The target is a dTTP/UTP pyrophosphatase from Eubacteriales. The site combines an exposed strand, the loops around it and neighbouring helices, and the binder is a helical miniprotein of 73 residues.

Target sequence: MLVLASSSPRRRELLTQWGYLFNLVGGNVSETVPQGLAPEEAVMEIAGRKALKGWENWRRQTGSSSDVVLGADTLVVFNGTMLGKPLNEKDAWNMLSALSGKTHQVMTGIALVDAITMAEEEKGYLTWVEVTTVVFKEISGREIEDYISTGEPMDKAAGYGIQGKAEMFVDHIVGSLTNVIGLPRELLEQKLQDRGILPG

Starting binder: QRYNFTEEESRERWKLLMAARAILERVGDLEEAAREIRERVRREYPGELDDPRFQAILEWVFEMLRGYEYPFQ

Every effect on binding described here comes from computation on modelled structures, not from experiment. Each step modifies the running best. Replaced residues always belong to the binder, and target residues are identified as such.

## Step 1: Ser10, Arg13, Trp14

Helix 1 receives isoleucine in place of Ser10, asparagine in place of Arg13 and valine in place of Trp14. Ser10 hydrogen-bonds to the backbone of target Ile173, and Arg13 to that of Ile173 and Gly175. Trp14 covers target Ile162, Val170 through Ile173, and Leu177, and bonds to the Val170 backbone.

The variant ranks far lower, with no reliable pose. Isoleucine and valine lack hydrogen-bonding side chains and asparagine is short, so several anchors probably go at once.

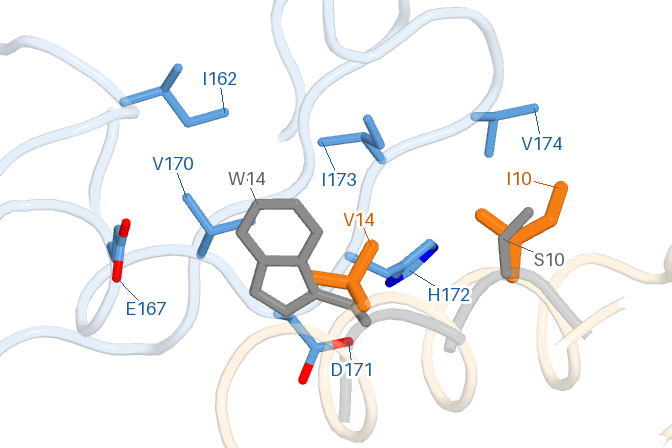
Val14 and Ile10 on the earlier pose near target Val170 to Val174, with old side chains gray, new ones orange and target residues blue. Only one of the repeated predictions is pictured each time, with dashes for its possible hydrogen bonds; the text follows the consensus of the predictions, so the two can differ.

## Step 2: Arg21, Glu63

Next come leucine in place of Arg21 and lysine in place of Glu63, which form salt bridges with target Glu167 and Arg185, respectively.

This is predicted to impair binding severely, leaving the placement uncertain. Neither bridge can survive, and lysine may repel target Arg185.

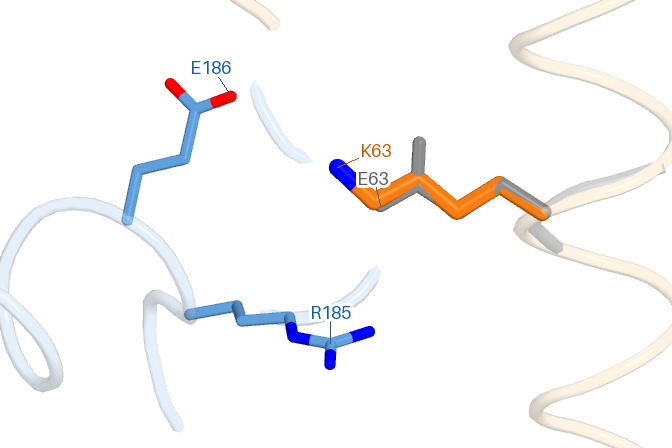
Lysine in place of Glu63, on the earlier pose beside target Arg185 and Glu186.

## Step 3: Arg2, Trp14, Tyr68

This step puts leucine in place of Arg2, phenylalanine in place of Trp14 and proline in place of Tyr68. Arg2 has a backbone hydrogen bond with target Glu186, Trp14 lies against the strand, and Tyr68 rests on target Gln163, Leu177 and Ile181.

A much weaker binder is expected, and no dependable pose emerges. Phenylalanine lacks tryptophan's ring NH, and proline may distort helix 3.

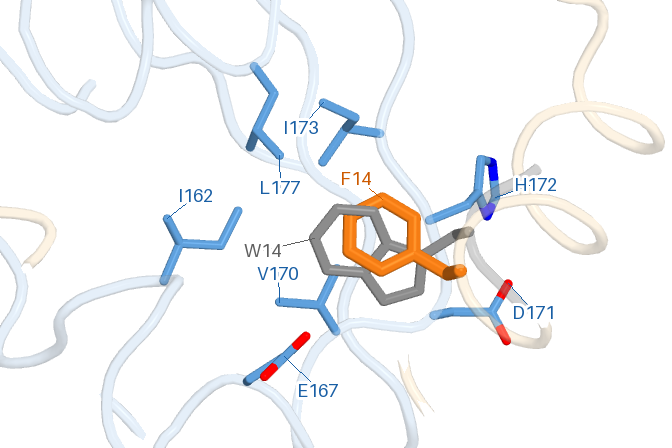
Phenylalanine in place of Trp14 near target Ile162, Val170 and Leu177.

## Step 4: Arg11, Arg21, Gly67, Tyr70

The replacements are tryptophan in place of Arg11, lysine in place of Arg21, aspartate in place of Gly67 and arginine in place of Tyr70. The arginines pair with target Asp171 and Glu167, Gly67 bonds through its backbone to target Gln17, and Tyr70 has no lasting contact.

The result is far inferior by the score, its pose unsettled. Lost charge at position 11 or crowding at 67 could contribute.

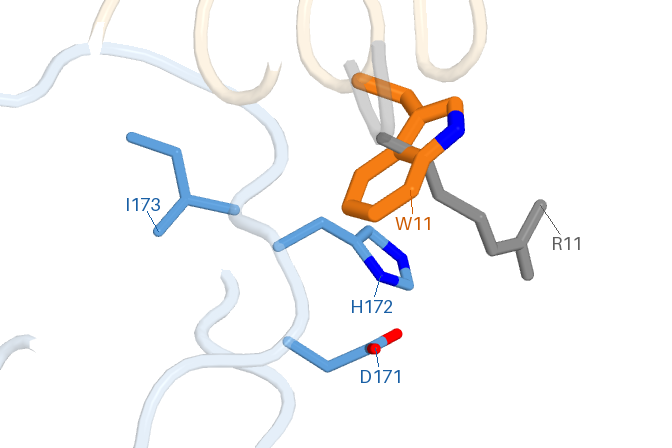
Tryptophan in place of Arg11 beside target Asp171 and His172.

## Step 5: Gln1, Arg21, Tyr68, Tyr70

Here we have leucine in place of Gln1, tyrosine in place of Arg21, histidine in place of Tyr68 and asparagine in place of Tyr70. Gln1 grazes target Glu130 and Glu186, Arg21 pairs with target Glu167, Tyr68 covers target Leu177 and Ile181, and Tyr70 is free.

Affinity is expected to fall sharply, and the binder cannot be placed reliably. Losing the salt bridge is one plausible cause.

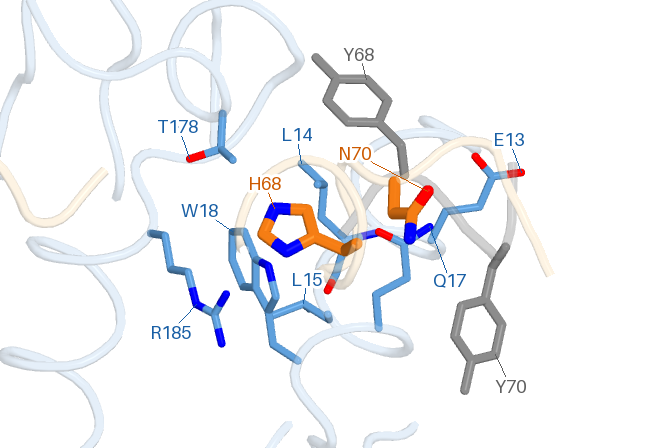
His68 and Asn70 on the earlier pose near target Leu14, Gln17 and Thr178.

## Step 6: Glu7, Arg11, Met64

Consider arginine in place of Glu7, glutamine in place of Arg11 and isoleucine in place of Met64. Glu7 hydrogen-bonds to target His172, Arg11 leans on that ring, and Met64 touches target Leu177.

The design ranks much lower, without a trustworthy pose. Arginine probably cannot accept the hydrogen bond as glutamate can.

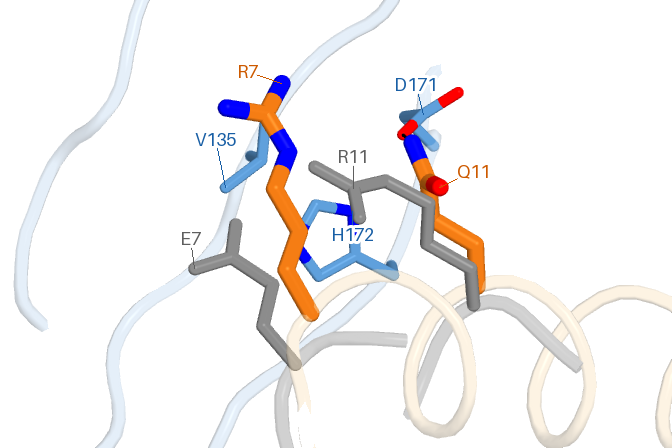
Gln11 and Arg7 near target Val135, Asp171 and His172.

## Step 7: Glu59, Tyr70

Helix 3 takes aspartate in place of Glu59 and phenylalanine in place of Tyr70. Neither original holds a steady target contact.

The pair is predicted to improve binding and becomes the running best. Phe70 brushes target Gln17 while Asp59 stays clear, too little to explain the gain.

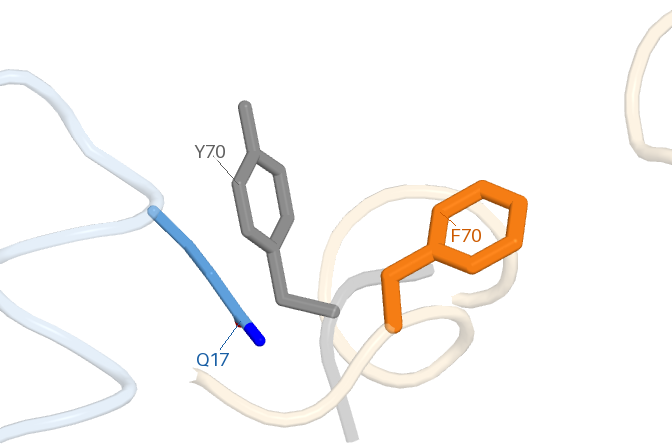
Phenylalanine in place of Tyr70 beside target Gln17.

## Step 8: Arg13, Arg21, Tyr68

Now take asparagine in place of Arg13, methionine in place of Arg21 and glycine in place of Tyr68. The arginines hold the target's Ile173 and Gly175 backbone and its Glu167; Tyr68 now only skims target Gln163 and Leu177.

This variant is far inferior by the score. It docks differently: Asn13 bonds to target Thr81, while Met21 and Gly68 find no steady partner. The arginines probably help fix the original orientation.

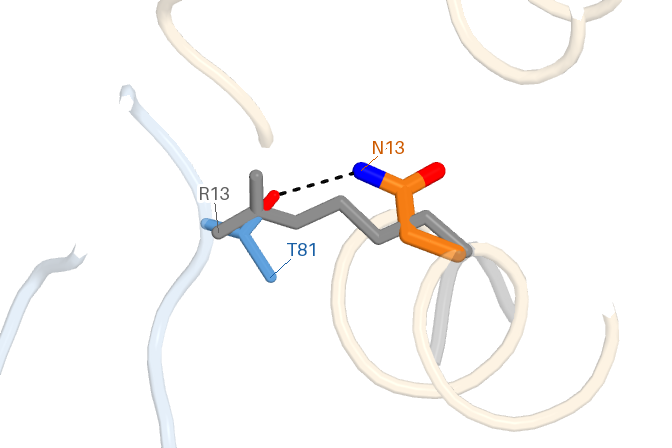
Asparagine in place of Arg13 near target Thr81, with the old binder laid onto the new pose.

## Step 9: Gln1, Arg11

This step uses methionine in place of both Gln1, which grazes target Gly175, Ser176 and Glu186, and Arg11, which lies against target His172.

Binding is predicted to be greatly impaired, and the pose is doubtful. Arginine's charge near target Asp171 may matter even without a steady salt bridge.

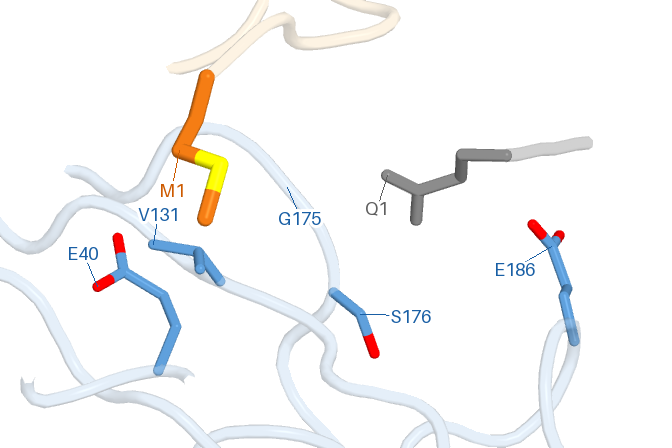
Methionine in place of Gln1, on the earlier pose near target Gly175, Ser176 and Glu186.

## Step 10: Tyr68, Pro71

The variant has phenylalanine in place of Tyr68 and asparagine in place of Pro71. Tyr68 lightly touches target Gln163 and Leu177, and Pro71 target Glu13.

It ranks about the same, so the running best stands. Phe68 grazes target Gln17 and Asn71 has no steady contact, suggesting that tyrosine's hydroxyl and proline's ring contribute little.

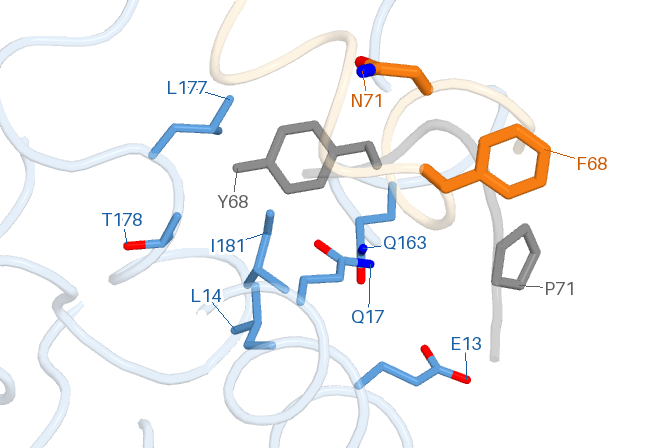
Phe68 and Asn71 near target Glu13, Gln17 and Leu177.

## Step 11: Arg2, Met18, Tyr68

We try leucine in place of Arg2, arginine in place of Met18 and proline in place of Tyr68. Arg2 now also forms a salt bridge with target Glu186, Met18 rests on target Glu167, and Tyr68 skims target Leu177.

The expected binder is much weaker, with no clear placement. Arginine might suit a neighbouring glutamate, but any benefit could be masked by the lost bridge or the proline.

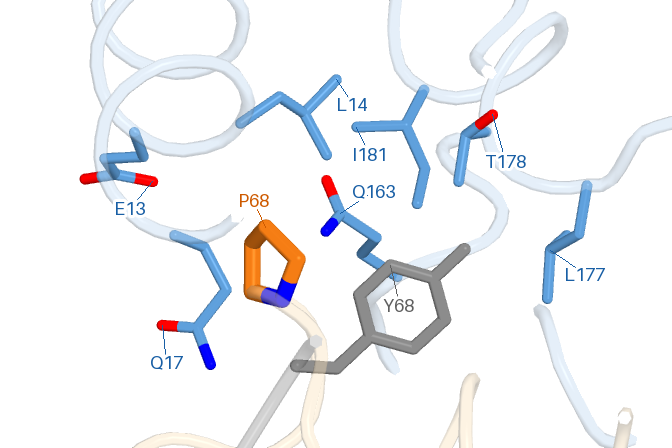
Proline in place of Tyr68 near target Gln163, Leu177 and Ile181.

## Step 12: Arg2, Arg13

Leucine goes in place of Arg2, the partner of target Glu186, and glutamine in place of Arg13, which bonds to the target backbone at Ile173 and Gly175.

These replacements are expected to reduce affinity greatly, and the pose is unresolved. Both remove positive charge, and glutamine may be too short to span both backbone sites.

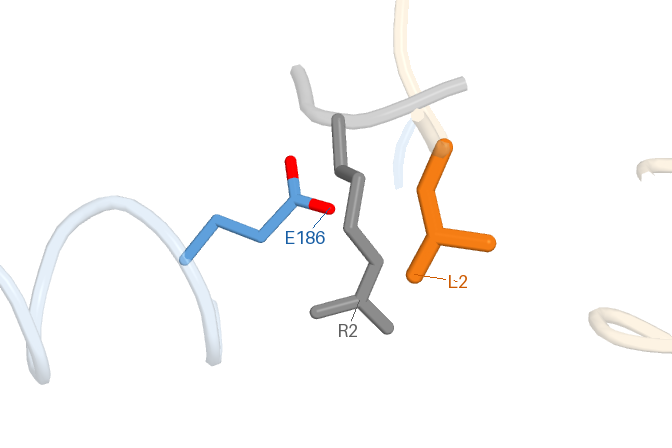
Leucine in place of Arg2, on the earlier pose beside target Glu186.

## Step 13: Arg2, Arg21

Next are lysine in place of Arg2 and glutamine in place of Arg21, the partners of target Glu186 and Glu167.

The variant ranks far lower and lacks a credible pose. Lysine keeps its charge whereas glutamine is neutral, making position 21 the likelier cause.

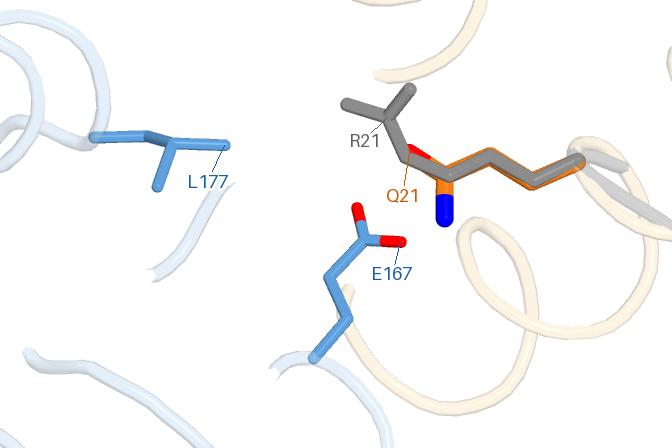
Glutamine in place of Arg21, on the earlier pose near target Glu167 and Leu177.

## Step 14: Arg2, Arg21, Glu63, Phe72

This set has valine in place of Arg2, lysine in place of Arg21, methionine in place of Glu63 and aspartate in place of Phe72. The first three form salt bridges with target Glu186, Glu167 and Arg185; Phe72 brushes target Glu13.

By the score it is far inferior, with uncertain docking. Two bridges become impossible, and aspartate may repel target Glu13.

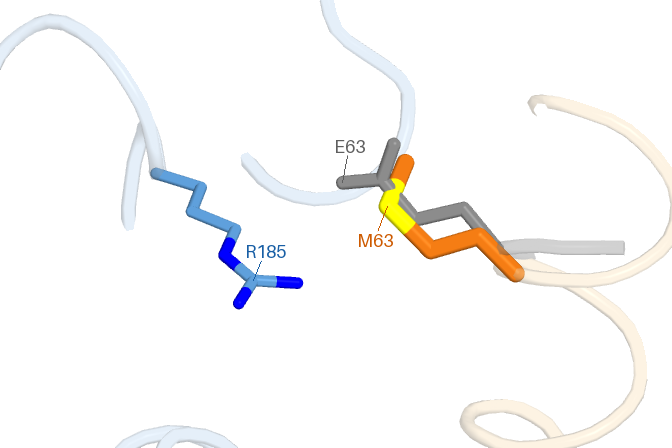
Methionine in place of Glu63 beside target Arg185.

## Step 15: Tyr3, Glu7, Leu17, Phe72

Here the binder has leucine in place of Tyr3, aspartate in place of Glu7, valine in place of Leu17 and tyrosine in place of Phe72. Glu7 bonds to target His172; the others graze target Glu186, Leu177 and Glu13, respectively.

Binding is predicted to suffer badly, and no convincing pose appears. Aspartate may fall short of the histidine, and valine suits helices poorly.

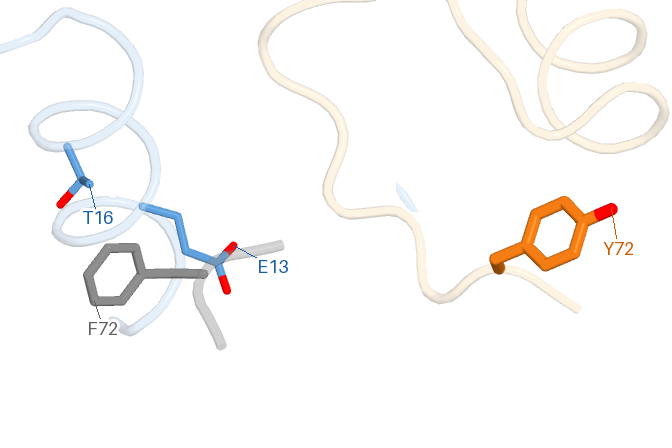
Tyrosine in place of Phe72, on the earlier pose near target Glu13 and Thr16.

## Step 16: Gln1, Glu12, Tyr68, Pro71

Now come serine in place of Gln1, valine in place of Glu12, leucine in place of Tyr68 and methionine in place of Pro71. Glu12 has no steady contact, while Gln1, Tyr68 and Pro71 lightly touch target residues including Glu186, Leu177 and Glu13, respectively.

The combination is expected to enhance affinity and becomes the running best. Leu68 settles against target Leu177 and Ile181, and Met71 against target Arg10; Ser1 grazes target Glu186 and Val12 stays free. Better nonpolar packing is the likely reason, though no replacement is isolated.

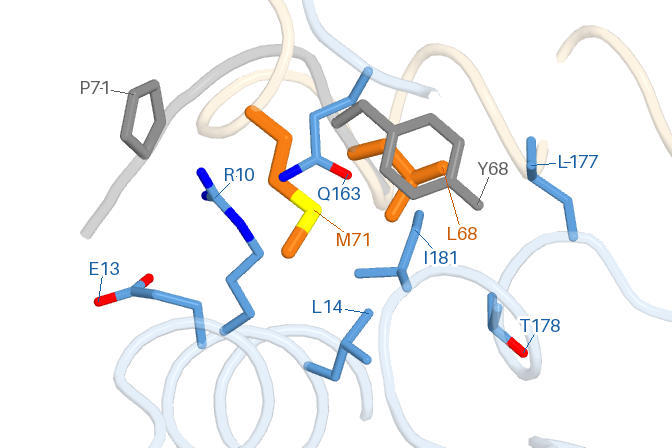
Leu68 and Met71 near target Arg10, Leu177 and Ile181.

## Step 17: Glu25, Glu69, Phe72

This step brings histidine in place of Glu25, alanine in place of Glu69 and glutamine in place of Phe72. Neither glutamate holds the target, while Phe72 now rests on target Gln163.

The design is superior by the score and is carried forward. His25 and Ala69 stay free, and Gln72 only brushes target Gln163. Phe70 gains target Thr16, while Leu68 loses its packing on target Leu177 and Ile181. The helix end seems to resettle, but this trade does not clearly explain the gain.

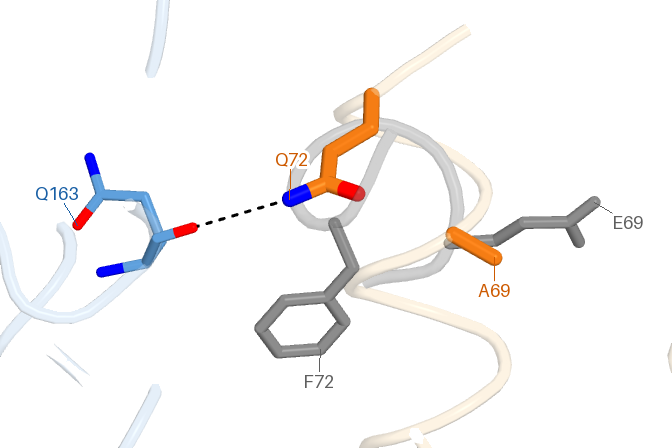
Gln72 and Ala69 with target Gln163, the old binder laid onto the new pose.

## Step 18: Trp60, Met71

Consider methionine in place of Trp60, which lies on target Leu177, and alanine in place of Met71, now nestled among target Arg10, Glu13, Leu14 and Ile181.

The variant ranks far lower. Met60 has no steady contact, and Ala71 meets target Gln163 instead. Binder Trp14, Met64 and Phe70 also lose target Leu177, Thr178 and Thr16, respectively. The two bulky residues probably support the surrounding packing.

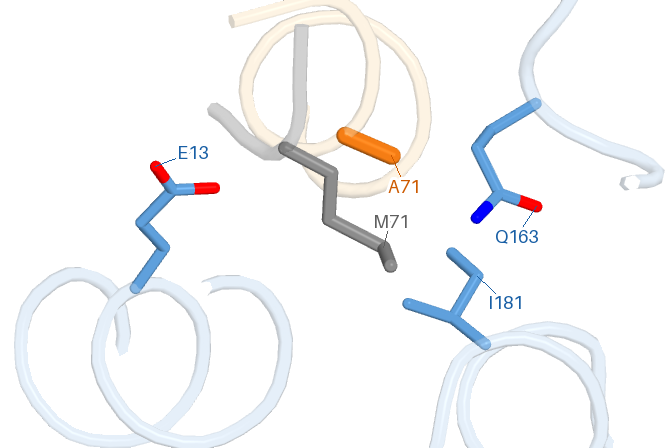
Alanine in place of Met71 near target Glu13, Gln163 and Ile181, with the old binder laid onto the new pose.

## What the target wants

The best design overall comes from step 17 and carries the replacements of steps 7, 16 and 17. It ranks far higher than the start, with a confidently modelled interface.

Final binder: SRYNFTEEESRVRWKLLMAARAILHRVGDLEEAAREIRERVRREYPGELDDPRFQAILDWVFEMLRGLAFMQQ

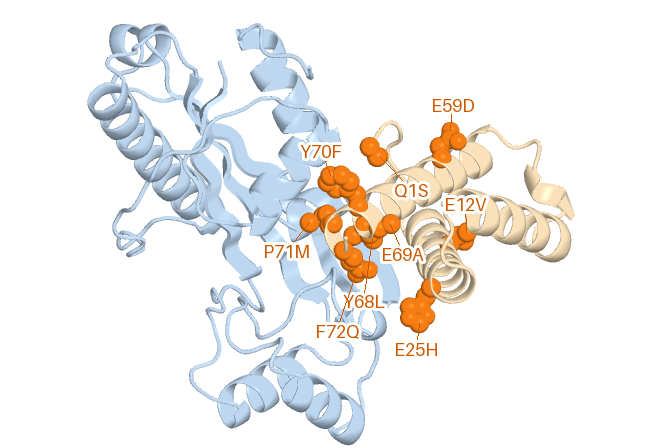
The final complex, with the target pale blue, the binder pale orange and side chains that differ from the start as orange spheres.

On binder helix 1, the predictions favor keeping tryptophan at 14 for broad packing and a backbone hydrogen bond, with Ser10 and Arg13 also bonding to the target backbone. Glu7 and Arg11 attend target His172, while Met18 and Arg21 engage target Glu167.

On helix 3, they favor glutamate at 63 opposite target Arg185, despite nearby target Glu186, and substantial nonpolar side chains. Trp60 and Met64 cover target Leu177, Phe70 meets target Thr16 and Gln17, and Met71 lies against target Leu14 and Ile181.

Because replacements come in groups, individual roles remain inferences. The predictions argue against shortening the helix 1 anchors, neutralizing or reversing salt bridges, removing the charge of Arg2, putting proline at 68, or shrinking Trp60 and Met71 together.